Antibody edits against a cysteine-rich CPCC domain-containing protein from Bacillota

Target: MNSKVRCPVCGTEFKGGSFDDCPYCDWTYEFDDYTGMENDTDGVNPISLNQAKKLFSEGKNIWGDPLPPRK

Starting heavy (HC) and light (LC) chains, each numbered sequentially: VH: QVQLVQSGAEVKKPGASVKVSCKASGYAHVPKVLHWVRQAPGQGLEYMGWINTYYGRTNYAQKFQGRVTMTRDTSISTVYMEVRRLRSDDTAVYYCATLGSGDDVWGQGTLVTVSS VL: DIVMTQSPSSLSASVGDRVTITCRASQNIHNDLHWYQHEPGKAPKLLIYAVDDLAGGVTSRFSGSGSGTDFTLTISTLQPEDFATYYCLQNYNNLFTFGGGTKVDIK

Folding the sequences together gives this model.
Amino acid sequence: MNSKVRCPVCGTEFKGGSFDDCPYCDWTYEFDDYTGMENDTDGVNPISLNQAKKLFSEGKNIWGDPLPPRK
Amino acid sequence: QVQLVQSGAEVKKPGASVKVSCKASGYAHVPKVLHWVRQAPGQGLEYMGWINTYYGRTNYAQKFQGRVTMTRDTSISTVYMEVRRLRSDDTAVYYCATLGSGDDVWGQGTLVTVSS
Amino acid sequence: DIVMTQSPSSLSASVGDRVTITCRASQNIHNDLHWYQHEPGKAPKLLIYAVDDLAGGVTSRFSGSGSGTDFTLTISTLQPEDFATYYCLQNYNNLFTFGGGTKVDIK
């Protein structure tokens, strides 16, 4: 039985696990819990979690591109 | 259209080092992580490690800790994998790849031959 | 590192046979298990992603199942083009490990 993970940036649930890209904002899943690591740039993504959340609040994915339509 | 292009075959003596390059082309964004995998003659696939192409964080499989160094030059969309203190059992084809999200891209492979 | 034990290491089968290959992980890896087909001289090809998701362009003769520590790749009706070595790959918790491989020979 496969389970879903939740993107820490946008909250989108998707089937996958470690190193899977969120289909909405393109964040690569790494952890369920980023407590104390929200500004770390030492992960698998090109920016920190807080940087990604700021872009998301502006309607953008982690690259600064407009978010795709929700399905 | 996207591809990973690796440097050419190498012949090395035991004790030397080898540095293989992998260039990502055709991507809108340089892949976040690139992986290295090798296959020695008559052997199975062996995972070596990964590098974050933006910040340079690495994670090496335990067998390769201390002998492998991965680096990147994001300005030219290229990563490098170096194996030091080569032995004859390091003879293998070395691949770089994107892994994850169900959509793999693999480099063409680089044969490294370590002749004693 | 997580150890993947793949069995059998080799098998011979006839065209039309149902083939089953297994991988066992040394710890729970949830759904972080993938299957690859590898022909000599070519790069590995992803067949099944995340236990049971068929990769793009892959024939539905291939299917995957399992959970936790025990996983299975099934080829429902073996074809001549399925002669290859098959590998499982796990990537739970940023650790990547291939199984030892299963060579499938066509009789």
């Amino acid at each position: 039985m496969n389970s879903k993970v939740r993107c820490p940036v946008c909250g989108t649930e998707f089937k996958g696990g470690s190193f899977d890209d969120c289909p909405y904002c393109d964040w690569t899943y790494e952890f369920d819990d980023y407590t104390g690591m929200e500004n770390d740039t030492d992960g698998v993504n090109p920016i920190s979690l807080n940087q990604a959340k700021k872009l998301f609040s502006e309607g953008k994915n982690i690259w600064g591109d407009p978010l795709p339509p929700r399905k | 259209q996207v591809q990973l292009v690796q440097s050419g075959a190498e012949v090395k003596k035991p004790g030397a080092s080898v540095k293989v390059s992998c260039k990502a082309s055709g991507y809108a964004h340089v892949p976040k992580v690139l992986h290295w995998v090798r296959q020695a003659p008559g052997q199975g696939l062996e995972y070596m490690g990964w590098i974050n192409t933006y910040y340079g964080r690495t994670n090496y499989a335990q067998k390769f800790q201390g002998r492998v160094t991965m680096t990147r030059d994001t300005s030219i969309s290229t990563v490098y994998m170096e194996v030091r203190r080569l032995r004859s059992d390091d003879t293998a084809v070395y691949y770089c790849a994107t892994l994850g999200s169900g959509d793999d891209v693999w480099g063409q492979g680089t044969l490294v031959t370590v002749s004693s | 590192d997580i150890v993947m034990t793949q069995s059998p290491s080799s098998l011979s089968a006839s065209v039309g046979d149902r083939v089953t290959i297994t991988c066992r992980a040394s710890q729970n890896i949830h759904n972080d298990l993938h299957w690859y087909q590898h022909e000599p001289g070519k790069a590995p090809k992803l067949l099944i992603y995340a236990v049971d998701d068929l990769a793009g362009g892959v024939t539905s003769r291939f299917s995957g199942s399992g959970s936790g520590t025990d996983f299975t790749l099934t080829i429902s009706t073996l074809q001549p083009e399925d002669f290859a070595t098959y590998y499982c790959l796990q990537n739970y918790n940023n650790l990547f490990t291939f199984g030892g491989g299963t060579k499938v020979d066509i009789k």

Every structure and binding effect described here is a computational prediction, not a measurement.

1. Problem: Do HC serine 101 to proline, LC aspartate 32 to histidine and LC phenylalanine 96 to alanine make the binder less effective? Solution: Yes, predicted binding falls. HC Ser101 in CDR-H3 hydrogen-bonds to target Asp20 and Asp21, whereas proline, lacking a backbone NH, only rests against Asp20. In CDR-L3, LC Ala96 gives up the ring's contact with target Phe19. In CDR-L1, LC His32 removes a negative charge near Asp20 and reaches target Tyr29 and Asp32, but the losses apparently dominate. The starting sequence remains the working design.

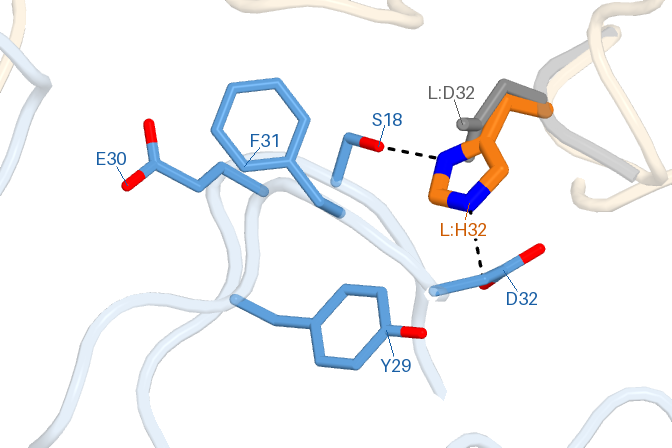
LC aspartate 32 to histidine near target Ser18, Tyr29 and Asp32, with the old binder overlaid on the new pose (old side chain gray, new orange, target blue). Dashes in these pictures mark polar contacts in a single prediction; the text counts only contacts that most of the models share.

2. Problem: Should HC tyrosine 55 to glutamate be avoided? Solution: Yes, modelled binding drops. This CDR-H2 tyrosine lies against target Thr41 and Pro46 and hydrogen-bonds to the Pro46 backbone. Glutamate trades all that for contact with target Asp42, probably a poor neighbour for another acid. HC Lys32 also loses its salt bridge to target Asp26.

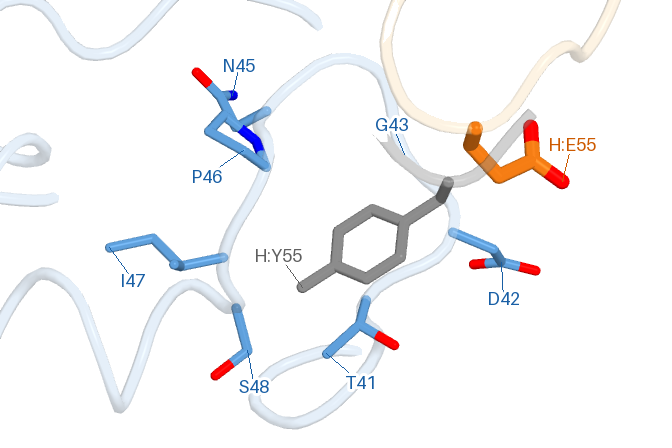
HC tyrosine 55 to glutamate beside target Thr41, Asp42 and Pro46.

3. Problem: Briefly, what do HC tyrosine 54 to tryptophan, HC tyrosine 55 to phenylalanine and LC asparagine 31 to leucine do to binding? Solution: They are predicted to impair it. In CDR-H2, HC Trp54 keeps the contacts with target Pro46 and Trp63. HC Phe55 adds target Ile47 but has no hydroxyl to bond with the Pro46 backbone. LC Leu31 in CDR-L1 settles against target Ser3, which asparagine only grazes. The missing hydroxyl is a plausible, unproven cause.

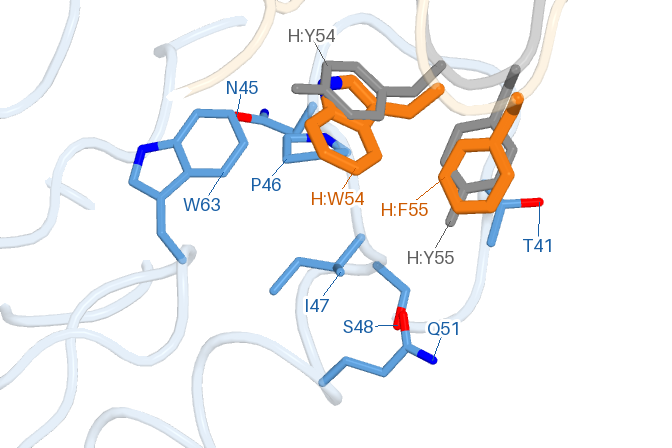
HC tyrosine 54 to tryptophan and tyrosine 55 to phenylalanine around target Pro46, Ile47 and Trp63.

4. Problem: Do HC lysine 32 to leucine and HC serine 101 to histidine weaken the binder? Solution: Yes, severely, in the prediction. No reliable bound arrangement emerges. HC Lys32 in CDR-H1 normally forms salt bridges with target Asp21 and Asp26, hydrogen-bonds to Thr28 and lies against Pro46 and Trp63. Leucine cannot supply that charge, though replacing HC Ser101 beside target Asp20 may hurt too.

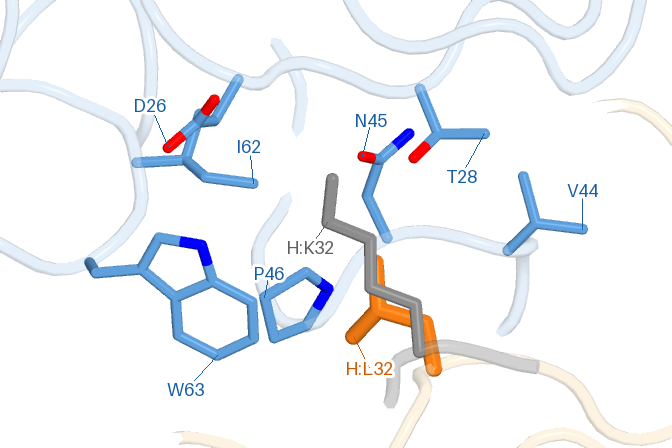
HC lysine 32 to leucine with target Asp26, Thr28 and Trp63.

5. Problem: Should HC lysine 32 to arginine with HC tryptophan 50 to valine be avoided? Solution: Yes, predicted binding plunges. Again the complex cannot be modelled with confidence. Arginine keeps the charge but has a broader tip, and valine removes the CDR-H2 ring covering target Phe19 and Val44. Either could be responsible.

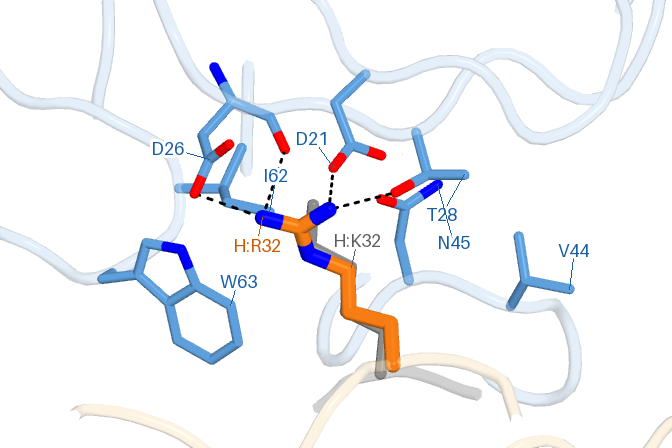
HC lysine 32 to arginine with target Asp21, Asp26 and Thr28.

6. Problem: What becomes of binding with HC histidine 29 to tryptophan and LC asparagine 93 to tyrosine? Solution: It is expected to suffer greatly. HC His29 in CDR-H1 touches target Trp63 and hydrogen-bonds to Asp65, while tryptophan finds no lasting partner. In CDR-L3, LC Tyr93 exchanges a backbone hydrogen bond to target Ser18 for contact with Met37. The binder shifts and HC Lys32 loses target Asp26 and Pro46, suggesting that the added bulk fits poorly.

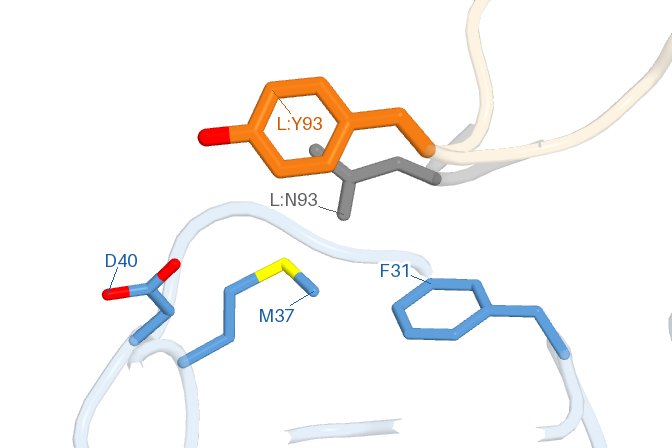
LC asparagine 93 to tyrosine near target Phe31, Met37 and Asp40, with the old binder overlaid on the new pose.

7. Problem: Do HC histidine 29 to tyrosine and HC tyrosine 54 to isoleucine render the binder less effective? Solution: Yes, far less, by prediction. HC Tyr29 keeps target Trp63 and Asp65 and adds a hydrogen bond to Asn61. HC Ile54, however, holds target Pro46 without reaching Trp63, and LC Asp52 loses its salt bridge to target Lys15. The lost aromatic contact may matter most.

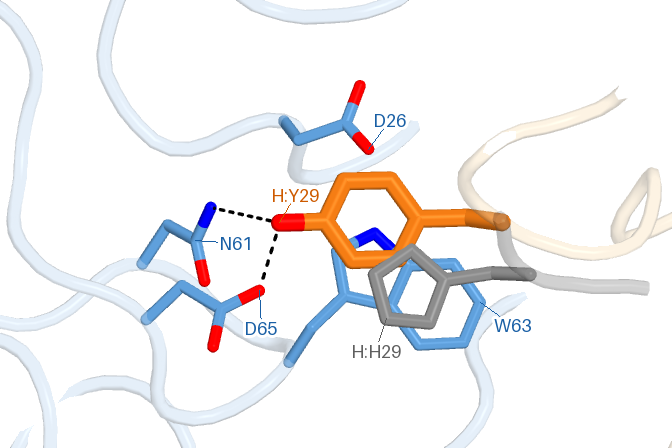
HC histidine 29 to tyrosine beside target Asn61, Trp63 and Asp65.

8. Problem: Should HC asparagine 52 to serine be avoided? Solution: No, it boosts predicted binding. This CDR-H2 asparagine hydrogen-bonds to the backbone of target Gly43 and Asn45; serine simply nestles against Val44. HC Lys32 gains packing against target Thr28 and LC Asn91 another bond to Ser18, while HC His29 loses its bond to Asp65. Perhaps the smaller side chain lets the interface seat better. This variant becomes the working design.

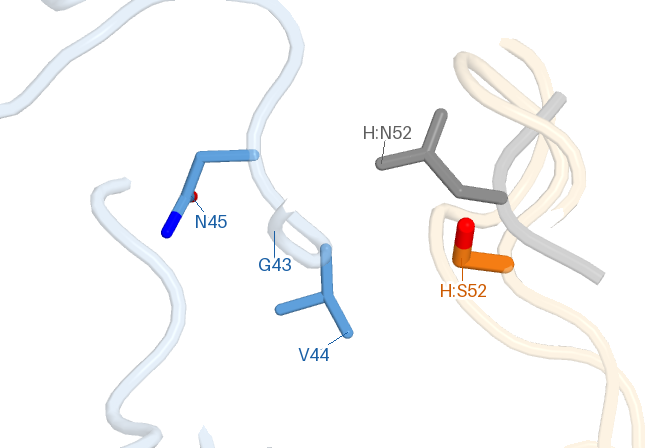
HC asparagine 52 to serine beside target Gly43, Val44 and Asn45.

9. Problem: In brief, how do HC serine 101 to isoleucine and LC asparagine 93 to aspartate affect binding? Solution: They improve it in the model. HC Ile101 loses the bond to target Asp21 but still touches Asp20 and, unlike proline, keeps the backbone bond to it. LC Asp93 makes a backbone bond to target Ser18, which the asparagine now scarcely meets. LC Asn91 also engages target Gly17 and Ser18 more closely, although LC Asn94 loses its bonds to Ser18. The credit cannot be divided, and both edits join the working design.

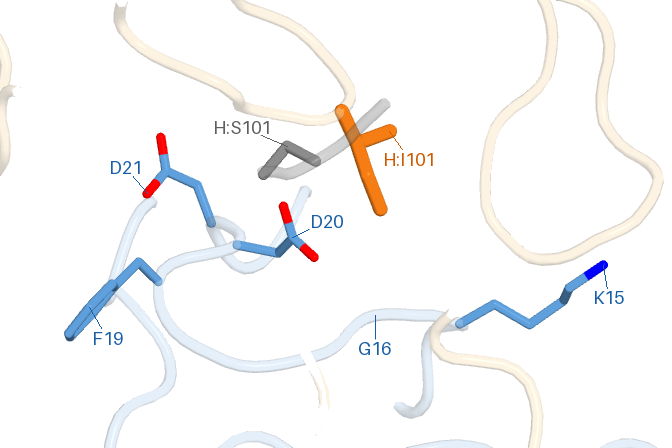
HC serine 101 to isoleucine near target Phe19, Asp20 and Asp21.

10. Problem: Does LC phenylalanine 96 to leucine make the binder less effective? Solution: Yes, computed binding declines. The ring touches both target Ser18 and Phe19, and leucine reaches only Phe19. Despite new contacts from neighbouring LC residues to target Ser18 and Phe31, this spot seems to prefer a broad aromatic face, consistent with the earlier alanine variant.

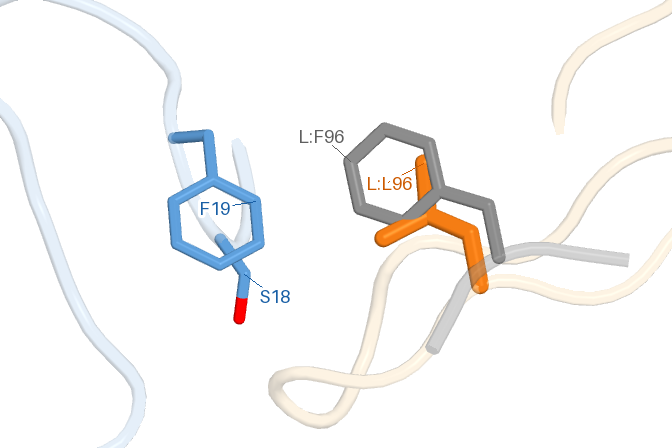
LC phenylalanine 96 to leucine beside target Ser18 and Phe19.

11. Problem: Should HC tyrosine 54 to leucine with LC asparagine 94 to tyrosine be avoided? Solution: Yes, modelled binding drops steeply. HC Leu54, like isoleucine, keeps target Pro46 but loses Trp63. LC Tyr94 in CDR-L3 extends the existing contact with target Phe19 to Ser18 and Glu30, yet HC Ser52 leaves target Val44. Suspicion again falls on HC position 54, though neither edit is tested alone.

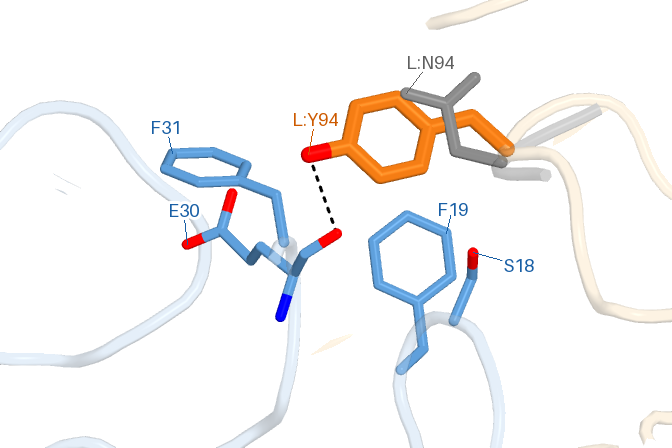
LC asparagine 94 to tyrosine among target Ser18, Phe19 and Glu30.

12. Problem: What do LC asparagine 31 to aspartate and LC asparagine 91 to leucine mean for binding? Solution: The prediction is that they impair it. LC Asp31 touches target Asn2 and Ser3 but loses the bond that asparagine now makes to the Ser3 backbone. LC Asn91 in CDR-L3 ties together target Gly17, Ser18 and Asp20, whereas leucine retains only a backbone bond to Ser18. Losing this polar network is the likelier cause.

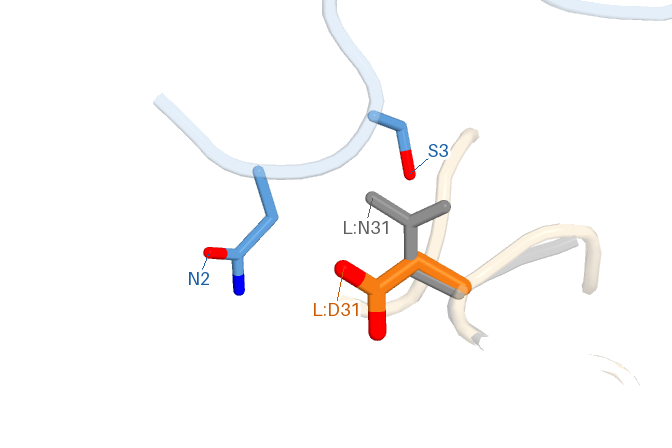
LC asparagine 31 to aspartate near target Asn2 and Ser3, with the old binder overlaid on the new pose.

13. Problem: Do HC valine 33 to glycine, HC tyrosine 55 to asparagine and LC aspartate 32 to serine weaken the binder? Solution: Yes, predicted binding is much poorer. HC Val33 in CDR-H1 covers target Phe19 and Val44, while glycine merely brushes Phe19. HC Asn55 bonds to the backbone of target Asp42 and Gly43 but abandons Thr41 and Pro46. LC Ser32 swaps contact with target Gly17 for a bond to the Gly16 backbone. The new polar bonds apparently cannot replace the lost nonpolar packing.

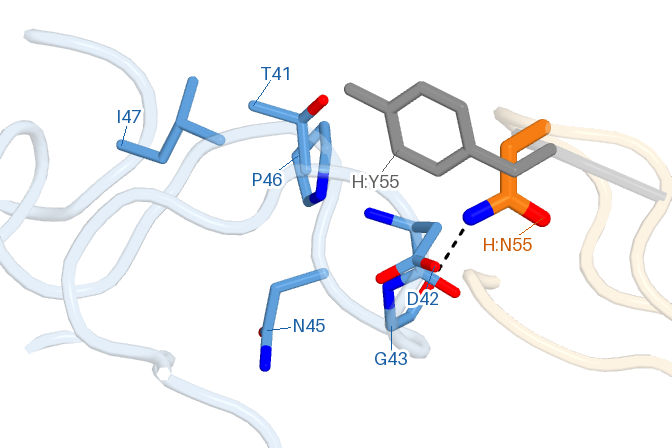
HC tyrosine 55 to asparagine near target Asp42, Gly43 and Pro46.

14. Problem: Should LC asparagine 94 to glutamate be avoided? Solution: Not necessarily; it is predicted to be roughly neutral. Both side chains touch target Phe19. Glutamate brings a like charge near target Glu30, and LC Asp93 loses its bond to Ser18; the contacts do not reveal why this costs nothing evident. The working design keeps asparagine.

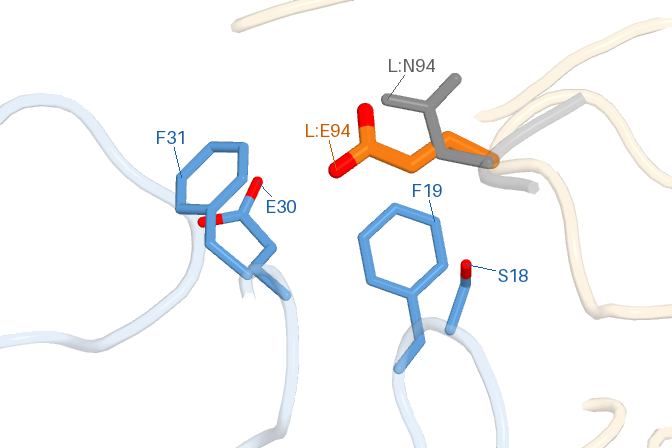
LC asparagine 94 to glutamate beside target Phe19 and Glu30.

15. Problem: Briefly, what do HC glycine 100 to lysine, LC asparagine 31 to isoleucine and LC aspartate 32 to asparagine do to binding? Solution: They are computed to improve it. In CDR-H3, where glycine hardly reaches target Asp20, HC Lys100 forms a salt bridge with Asp21. LC Ile31 trades its hydrogen bond for packing against target Ser3 and Lys15. LC Asn32 loosens contact with target Gly17 but sheds a negative charge. A better match to the acidic surface may explain the gain, and all these edits are kept.

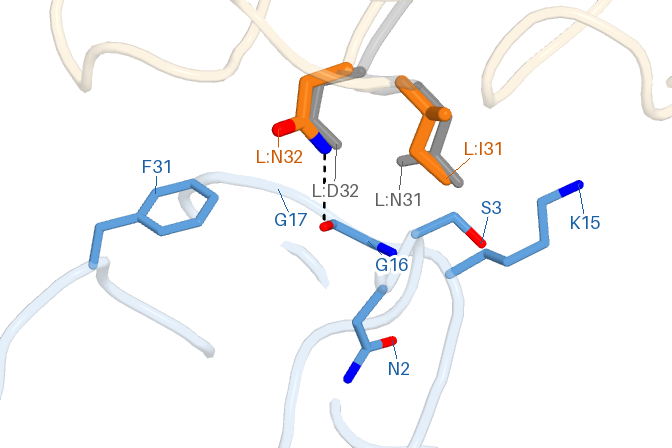
LC asparagine 31 to isoleucine and aspartate 32 to asparagine near target Ser3, Lys15 and Gly17.

This last variant is the best overall, with a confidently modelled interface and far better predicted binding than the start. It carries HC Ser52, Lys100 and Ile101, and LC Ile31, Asn32 and Asp93.

Final sequences: VH: QVQLVQSGAEVKKPGASVKVSCKASGYAHVPKVLHWVRQAPGQGLEYMGWISTYYGRTNYAQKFQGRVTMTRDTSISTVYMEVRRLRSDDTAVYYCATLKIGDDVWGQGTLVTVSS VL: DIVMTQSPSSLSASVGDRVTITCRASQNIHINLHWYQHEPGKAPKLLIYAVDDLAGGVTSRFSGSGSGTDFTLTISTLQPEDFATYYCLQNYDNLFTFGGGTKVDIK

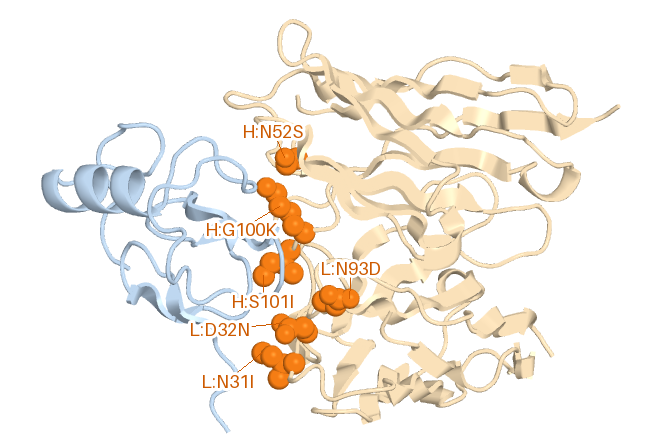
The final complex, with the target pale blue, the binder pale orange and side chains that differ from the start as orange spheres.

What does this target want? The predictions favor lysines at HC 32 and 100 facing target Asp21, with LC Asp52 and Asp53 opposite target Lys15. They favor covering target Phe19 with HC Val33, His35 and Trp50 and LC Phe96, and meeting target Pro46 and Trp63 with HC Tyr54 and Tyr55. A small serine suits HC 52, polar LC Asn91 holds target Ser18 and Asp20, and isoleucine fits at HC 101 and LC 31.

The clearest things to avoid are glutamate at HC 55 and leucine at LC 96. Less certainly, because these edits come in combinations, the predictions disfavor replacing HC Lys32, trimming HC Val33 or Trp50, aliphatic side chains at HC 54 or LC 91, proline at HC 101, and larger rings at HC 29 or LC 93.